# Shaping a minibinder against a cupin domain-containing protein

A tryptophan in a loop near the end of the target, a cupin domain-containing protein from Actinomycetes, offers its broad ring to a 75-residue helical minibinder. The rest of the site combines methionines and isoleucines with accessible backbone groups and acidic side chains.

Target sequence: MTANLARMQKANFVDEDEYELITIGRITKRMVTLEGASALLVRFPVGASVTEDAVKTGILDTDMCPMPHVAYILQGSLGVRQRSGSEEEFSAGDLMMLPPEHEAWTVGDEDCVFIEFMRGTSDVYDYWPEH

Starting binder: SDSEIVADLVYKLAKSFDPPSKELAELVLEKLPSGDIDLIRKVVKEIFEEVIPEPAASYLANIAVQIYQNYKAKQ

Co-folded model of the target and the binder:
Amino acid sequence: MTANLARMQKANFVDEDEYELITIGRITKRMVTLEGASALLVRFPVGASVTEDAVKTGILDTDMCPMPHVAYILQGSLGVRQRSGSEEEFSAGDLMMLPPEHEAWTVGDEDCVFIEFMRGTSDVYDYWPEH
Amino acid sequence: SDSEIVADLVYKLAKSFDPPSKELAELVLEKLPSGDIDLIRKVVKEIFEEVIPEPAASYLANIAVQIYQNYKAKQ
Repeated sequence: MTANLARMQKANFVDEDEYELITIGRITKRMVTLEGASALLVRFPVGASVTEDAVKTGILDTDMCPMPHVAYILQGSLGVRQRSGSEEEFSAGDLMMLPPEHEAWTVGDEDCVFIEFMRGTSDVYDYWPEH
Repeated sequence: SDSEIVADLVYKLAKSFDPPSKELAELVLEKLPSGDIDLIRKVVKEIFEEVIPEPAASYLANIAVQIYQNYKAKQ
């Protein structure tokens, strides 16, 4: 059986044949998919935000990002505000975990670049406020 | 076929959701007859609504449509 062969797999974020491009206003995400895992390379350019790039462009029907995120920040800084009003700033070297319903924006004069791991876990509903 | 392209996209996007991602993709194959963008968005949204709440389901449907359109532009 192929599933029993513990095969090594790879994908990269550079080869256009290996990722799916997602564009949210000025924000870009490059999604790679392996059998047991997925990841996104995300770039928030200077000046980008969920409000300007996702809400005002119409890709979100709501005022905040509804998706949870787990990500490692490679470059720059991301400001995040939850619906509760809590705020945090995540910078290069941080492992970031965001519950659903957040605003996010690039801090300062560098693009924010992070690698997000898509959660393939059974507990996705535990993060959403209602279902 | 367009149904198969969209089913693959649902499968990839649903990897955030354990366990039903394969079942979601199979539902797309059953329900989606054509490459009509409005129909694709509606069907994908309805399928995701069974496993995730709004507004996440609508967001993922919009993402699926965008990726589908990118694929068609490359053909």

Every structure and every effect on binding here is a computed prediction, with no measurement behind it.

At the start, binder helix 1 lies against target M31, T33 and M118, while helix 4 runs along target E20 to I24 and the loop bearing M67. Binder I52 and P53 meet the tryptophan, target W128. Each round makes replacements in the parent sequence, meaning the best design so far.

## Round 1: D18N + E50F

The predicted effect of D18N + E50F on binding is negative. In the parent sequence, loop residue D18 rests against target S122, while E50 in helix 3 has no stable partner. Both negative charges are removed, but the variant cannot be placed reliably, so the cause is unclear.

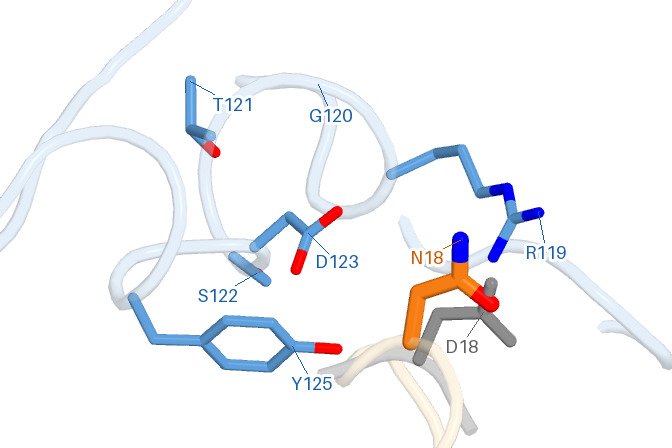
D18N near target G120, T121 and S122, with the old side chain gray, the new one orange and target residues blue. Throughout, dashed lines are the polar contacts of just the one model drawn; the text goes by what most predictions agree on, which may be fewer bonds.

## Round 2: E50I + I52K

Let's talk about E50I + I52K, which is expected to hurt binding. No dependable docked arrangement emerges. Binder loop residue I52 normally lies against target W128, and a charged lysine may suit that ring less well, though E50I could also contribute.

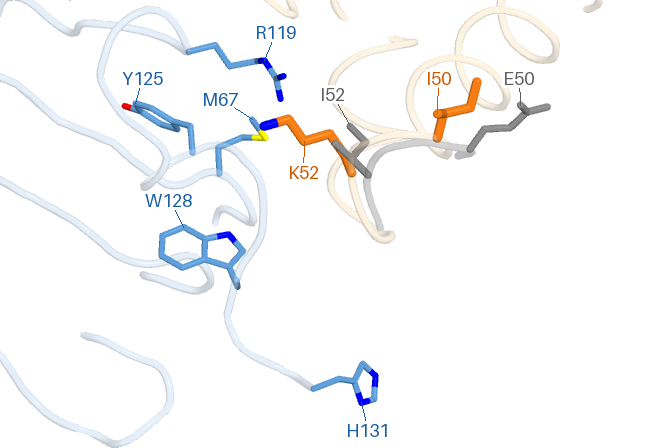
E50I + I52K with target M67, W128 and H131.

## Round 3: Q66V

Against the parent sequence, Q66V is predicted to make a poorer binder. Q66 in helix 4 touches target T23 and hydrogen-bonds to its backbone. Valine's short, nonpolar side chain cannot make that bond, which may explain why the variant's position is uncertain.

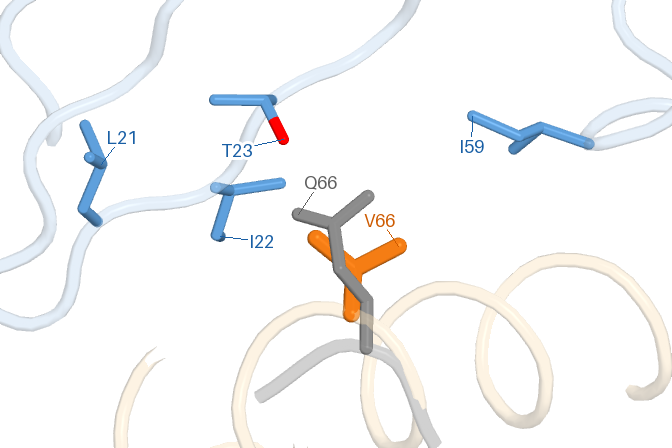
Q66V beside target L21, I22 and T23.

## Round 4: D18G

Flagging D18G: probably tighter than the parent sequence, as modelled. The binder loop gives up its contact with target S122 and only grazes G120, while hydrogen bonds to the backbone of target L34 and L21 disappear. These contacts do not explain the gain; perhaps glycine lets the loop bend more comfortably. D18G is carried forward.

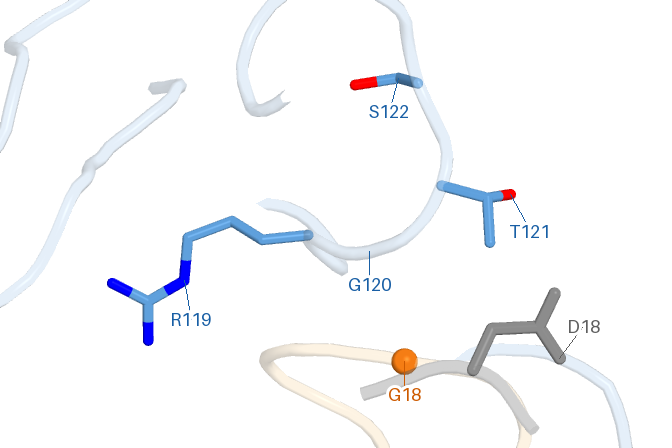
D18G alongside target R119 to S122.

## Round 5: N62L

The computed effect of N62L is strongly negative. N62 in helix 4 hydrogen-bonds to the backbone of target I59, and the leucine variant finds no convincing placement. Since the two side chains have similar shapes, the missing amide is the likely cause.

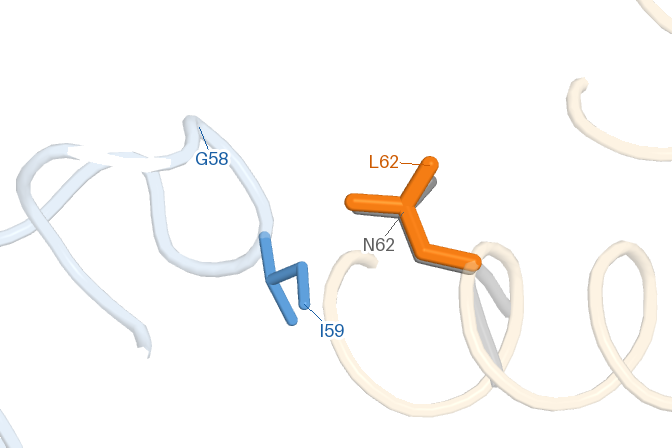
N62L next to target G58 and I59.

## Round 6: I63W

Consider I63W, which hurts predicted binding. I63 in helix 4 nestles among target I22, I24 and I59. Tryptophan keeps target I22 but exchanges the others for K29 and L40. Despite gains elsewhere, including a salt bridge from binder K15 to target E35, this patch seems to prefer a compact side chain.

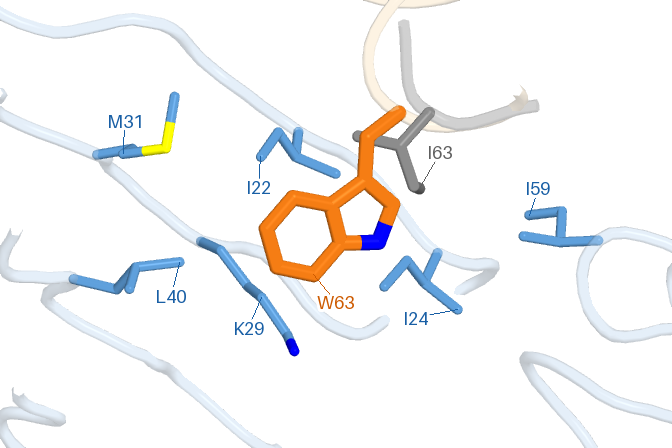
I63W among target I22, I24, K29, L40 and I59.

## Round 7: S16Q + I67L

S16Q + I67L is predicted to make a far better binder than the parent sequence. In helix 1, S16 hardly reaches the target. The longer glutamine settles against target S38, A39, L40 and M118, hydrogen-bonding to S38 and the backbone of A39 and F117. Its own backbone bonds to that of target R119.

In helix 4, L67 keeps isoleucine's contacts with target E20 and I22, and binder N70 regains its bond to target L21. The glutamine network is a plausible explanation, but neither replacement is tested alone. Both are carried forward.

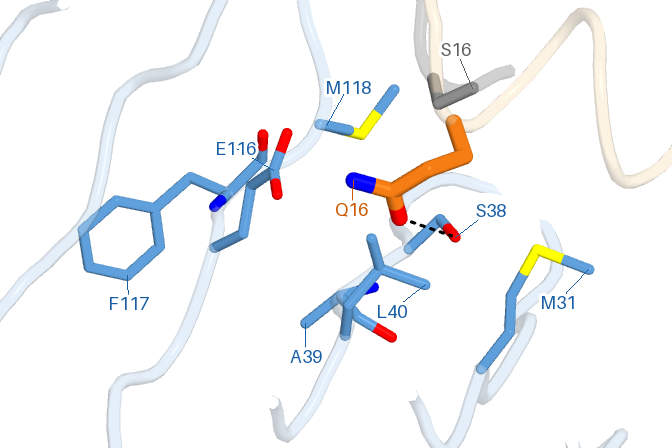
S16Q with target S38, A39, L40, F117 and M118.

## Round 8: L67Y

Flagging L67Y: probably much looser than the parent sequence in the prediction. Tyrosine hydrogen-bonds to target E20 but gives up leucine's packing against E20 and I22. The binder shifts, and its helix 1 loses bonds to the backbone of target E35 and A39, suggesting the ring is too bulky here.

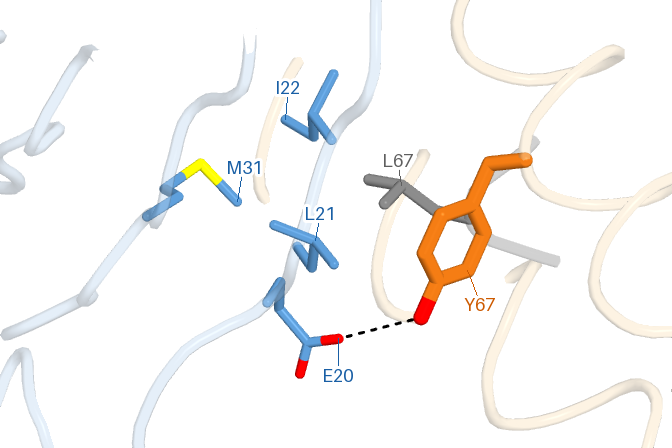
L67Y near target E20, I22 and M31.

## Round 9: L13V + P53L

The modelled effect of L13V + P53L is strongly negative. Binder L13 in helix 1 normally meets target M31, and loop residue P53 meets target W128 and H131. Shortening the first or loosening the second could disturb the fit, but without a trustworthy structure both ideas remain conjecture.

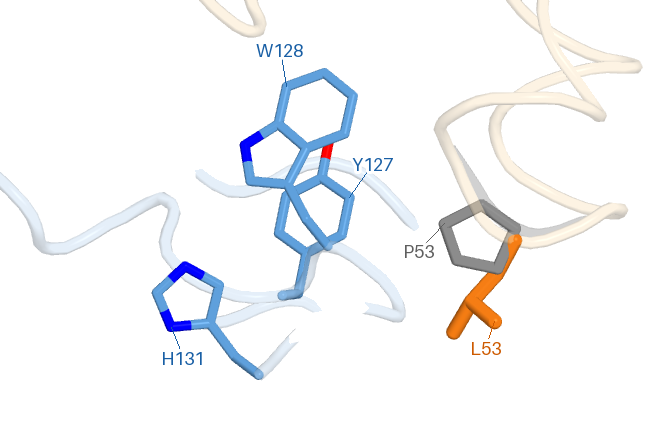
P53L beside target Y127, W128 and H131.

## Round 10: Y71R

Let's turn to Y71R, which is expected to help binding. Y71 in helix 4 has no lasting target contact, whereas arginine forms a salt bridge with target E20. Binder L9 also comes against that glutamate. Charge pairing may contribute to the gain, and Y71R joins the parent sequence.

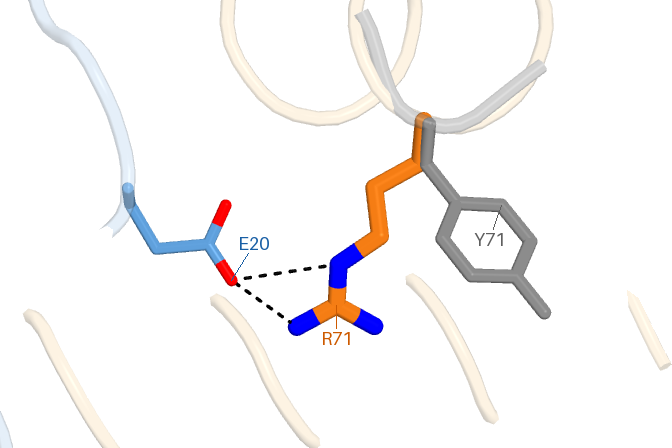
Y71R and target E20.

## Round 11: G18Y

Against the parent sequence, G18Y is predicted to give a poorer binder. The glycine backbone now hydrogen-bonds to target T121, while tyrosine finds no steady partner. Binder K15 and Q16 also lose packing against target S38, consistent with this loop benefiting from glycine's flexibility.

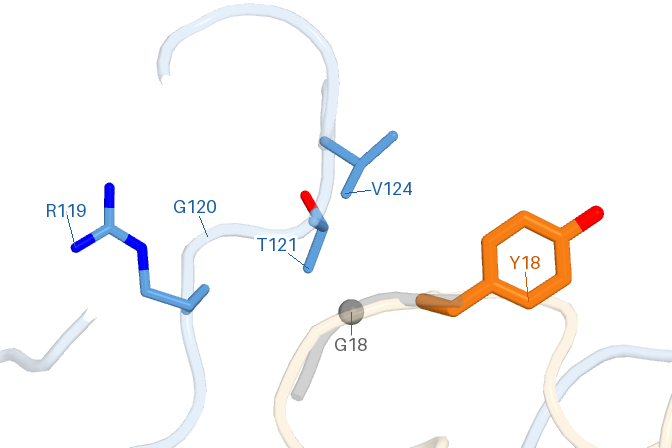
G18Y near target G120, T121 and V124.

## Round 12: A56K + Y59I

Flagging A56K + Y59I: probably looser, as computed. In helix 4, lysine keeps target P66 but trades W128 for M67. Isoleucine keeps target L60 but trades I24 and M67 for P66. Binder P53 also leaves target W128, so either replacement may be unsettling this hydrophobic cluster.

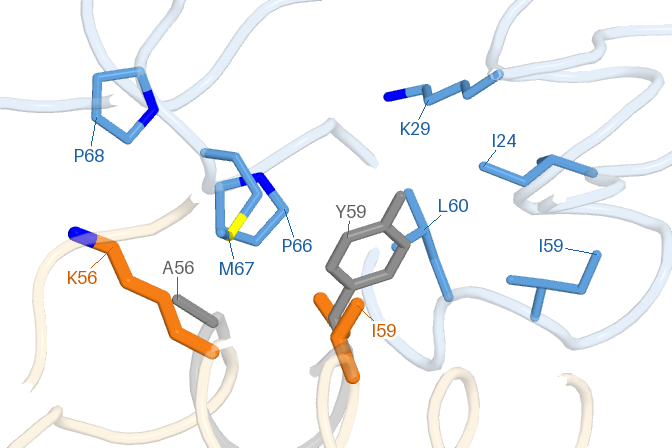
A56K + Y59I with target I24, L60, P66 and M67.

## Round 13: P53V

The predicted effect of P53V is strongly negative. Valine retains target W128 but loses H131. New hydrogen bonds form elsewhere, while binder E54 approaches the similarly charged target D61. These changes scarcely explain so large a drop; proline may matter for holding the loop's shape before helix 4.

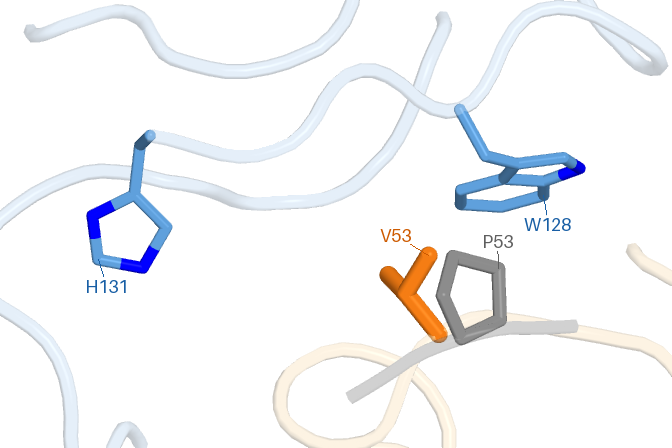
P53V beside target W128 and H131.

## Round 14: K15V + E50Y

Take K15V + E50Y, which hurts modelled binding. K15 in helix 1 touches target T33 and S38 and bonds to the backbone of E35. Valine meets target G36 and A37 instead, and binder Q16 loses its bond to target S38. Binder position 50 stays peripheral, making helix 1 the likelier, though unproven, source of the loss.

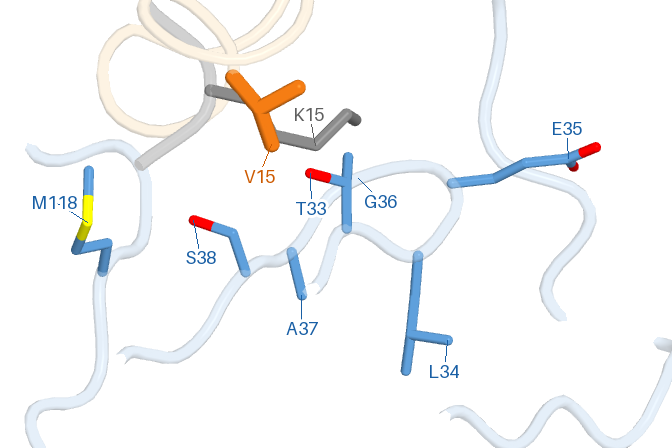
K15V along target T33 to S38.

## Round 15: K22S + V51E

K22S + V51E is predicted to leave binding about unchanged. Binder position 22, in helix 2, only brushes the target's N-terminus either way. Binder V51 skims target V124 and H131, and glutamate adds a backbone hydrogen bond with H131 for no evident net benefit. Neither replacement is kept.

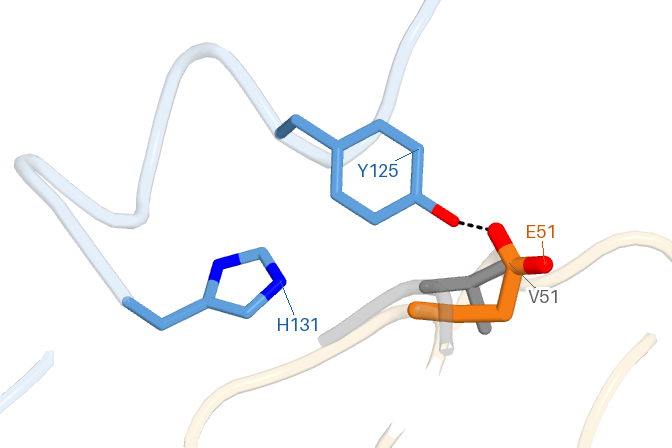
V51E near target Y125 and H131.

## Round 16: Y59F + R71L

Flagging Y59F + R71L: probably far looser than the parent sequence, by prediction. Phenylalanine preserves the ring's contacts with target I24, L60 and M67 and adds target I59, while leucine forfeits the salt bridge to target E20. The lost hydroxyl and the lost arginine cannot be weighed separately.

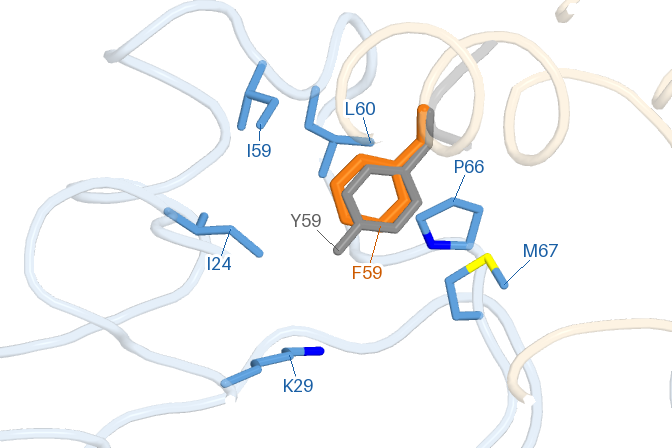
Y59F among target I24, I59, L60 and M67.

## Round 17: K12Y + K15W

The computed effect of K12Y + K15W is strongly negative. In helix 1, tyrosine lies against target M31 and T33 but lacks lysine's salt bridge to E20. Tryptophan touches target G36 and loses the backbone bond to E35. Aromatic bulk appears a poor substitute for this pair's polar contacts.

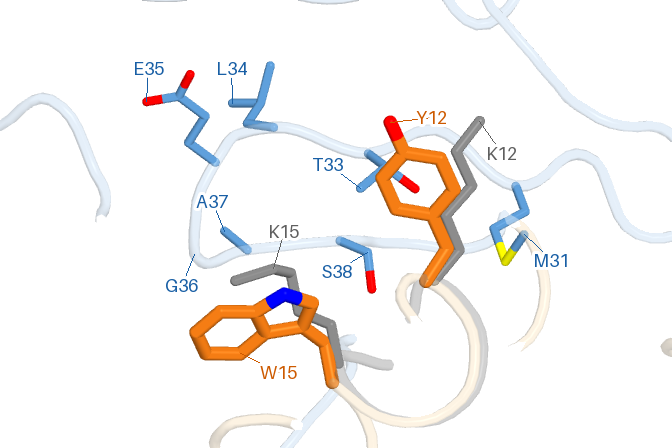
K12Y + K15W with target M31, T33, E35 and G36.

## Round 18: P19L + P55S

Let's look at P19L + P55S, which is expected to help binding. In the binder loop, leucine turns a glancing contact with target V124 into hydrophobic packing. Serine in helix 4 keeps proline's contacts with target T62 and P66. Binder S58 gains a hydrogen bond to target D61, although binder E54 also nears that acid. Either replacement could be responsible, and both are carried forward.

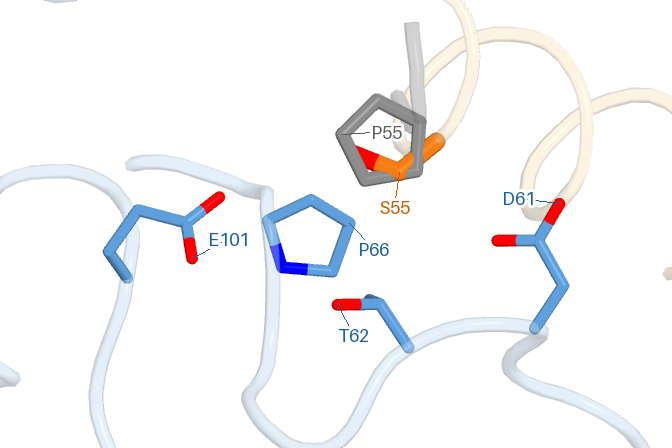
P55S beside target D61, T62 and P66.

## Round 19: R71W

Against the parent sequence, R71W is predicted to leave an essentially unchanged binder. Tryptophan loses the salt bridge to target E20 and finds no stable contact, so that bridge appears dispensable here. A new hydrogen bond from binder S55 to target D61 may compensate. The parent sequence keeps R71.

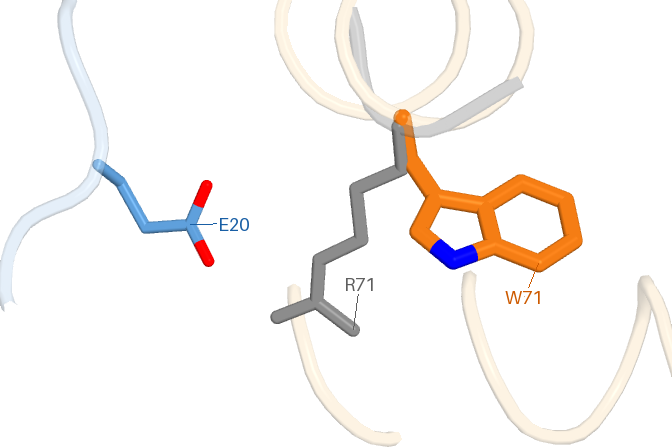
R71W and target E20.

## The resulting design

The best design carries S16Q + D18G + P19L + P55S + I67L + Y71R. It is predicted to bind far better than the start, with a confidently modelled interface.

Final binder: SDSEIVADLVYKLAKQFGLPSKELAELVLEKLPSGDIDLIRKVVKEIFEEVIPESAASYLANIAVQLYQNRKAKQ

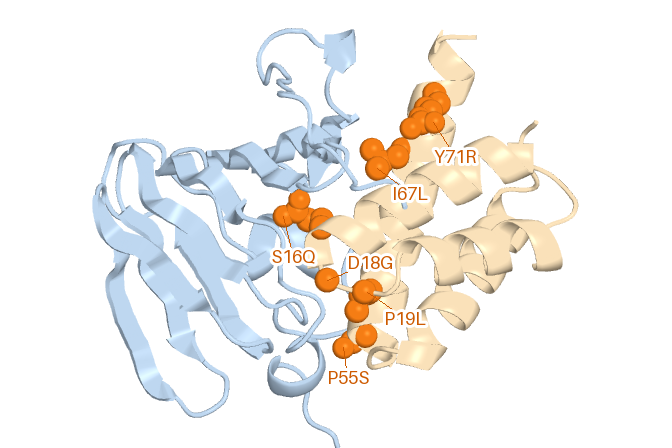
The whole final complex, with the target pale blue, the binder pale orange and side chains that differ from the start as orange spheres.

## What this target wants

On binder helix 1, the predictions favor long polar side chains: K12 for target E20, K15 for the backbone of target E35, and Q16 for the target strands around S38 and F117. Beside them, binder L13 covers target M31. The following loop does best with glycine at 18, and with leucine at 19 when paired with serine at 55.

Around target W128 and M67, they favor binder I52, a rigid P53, a small A56 and an aromatic Y59. Along helix 4, medium-sized aliphatic residues at 63 and 67 suit target I22, while the amides of binder N62, Q66 and N70 reach the target backbone. Arginine is favored over tyrosine at binder position 71, though tryptophan does about as well as arginine.

The predictions disfavor large rings at binder positions 18, 63 and 67, nonpolar replacements at 62 and 66, swapping K12 and K15 together for aromatics, and giving up the proline at 53.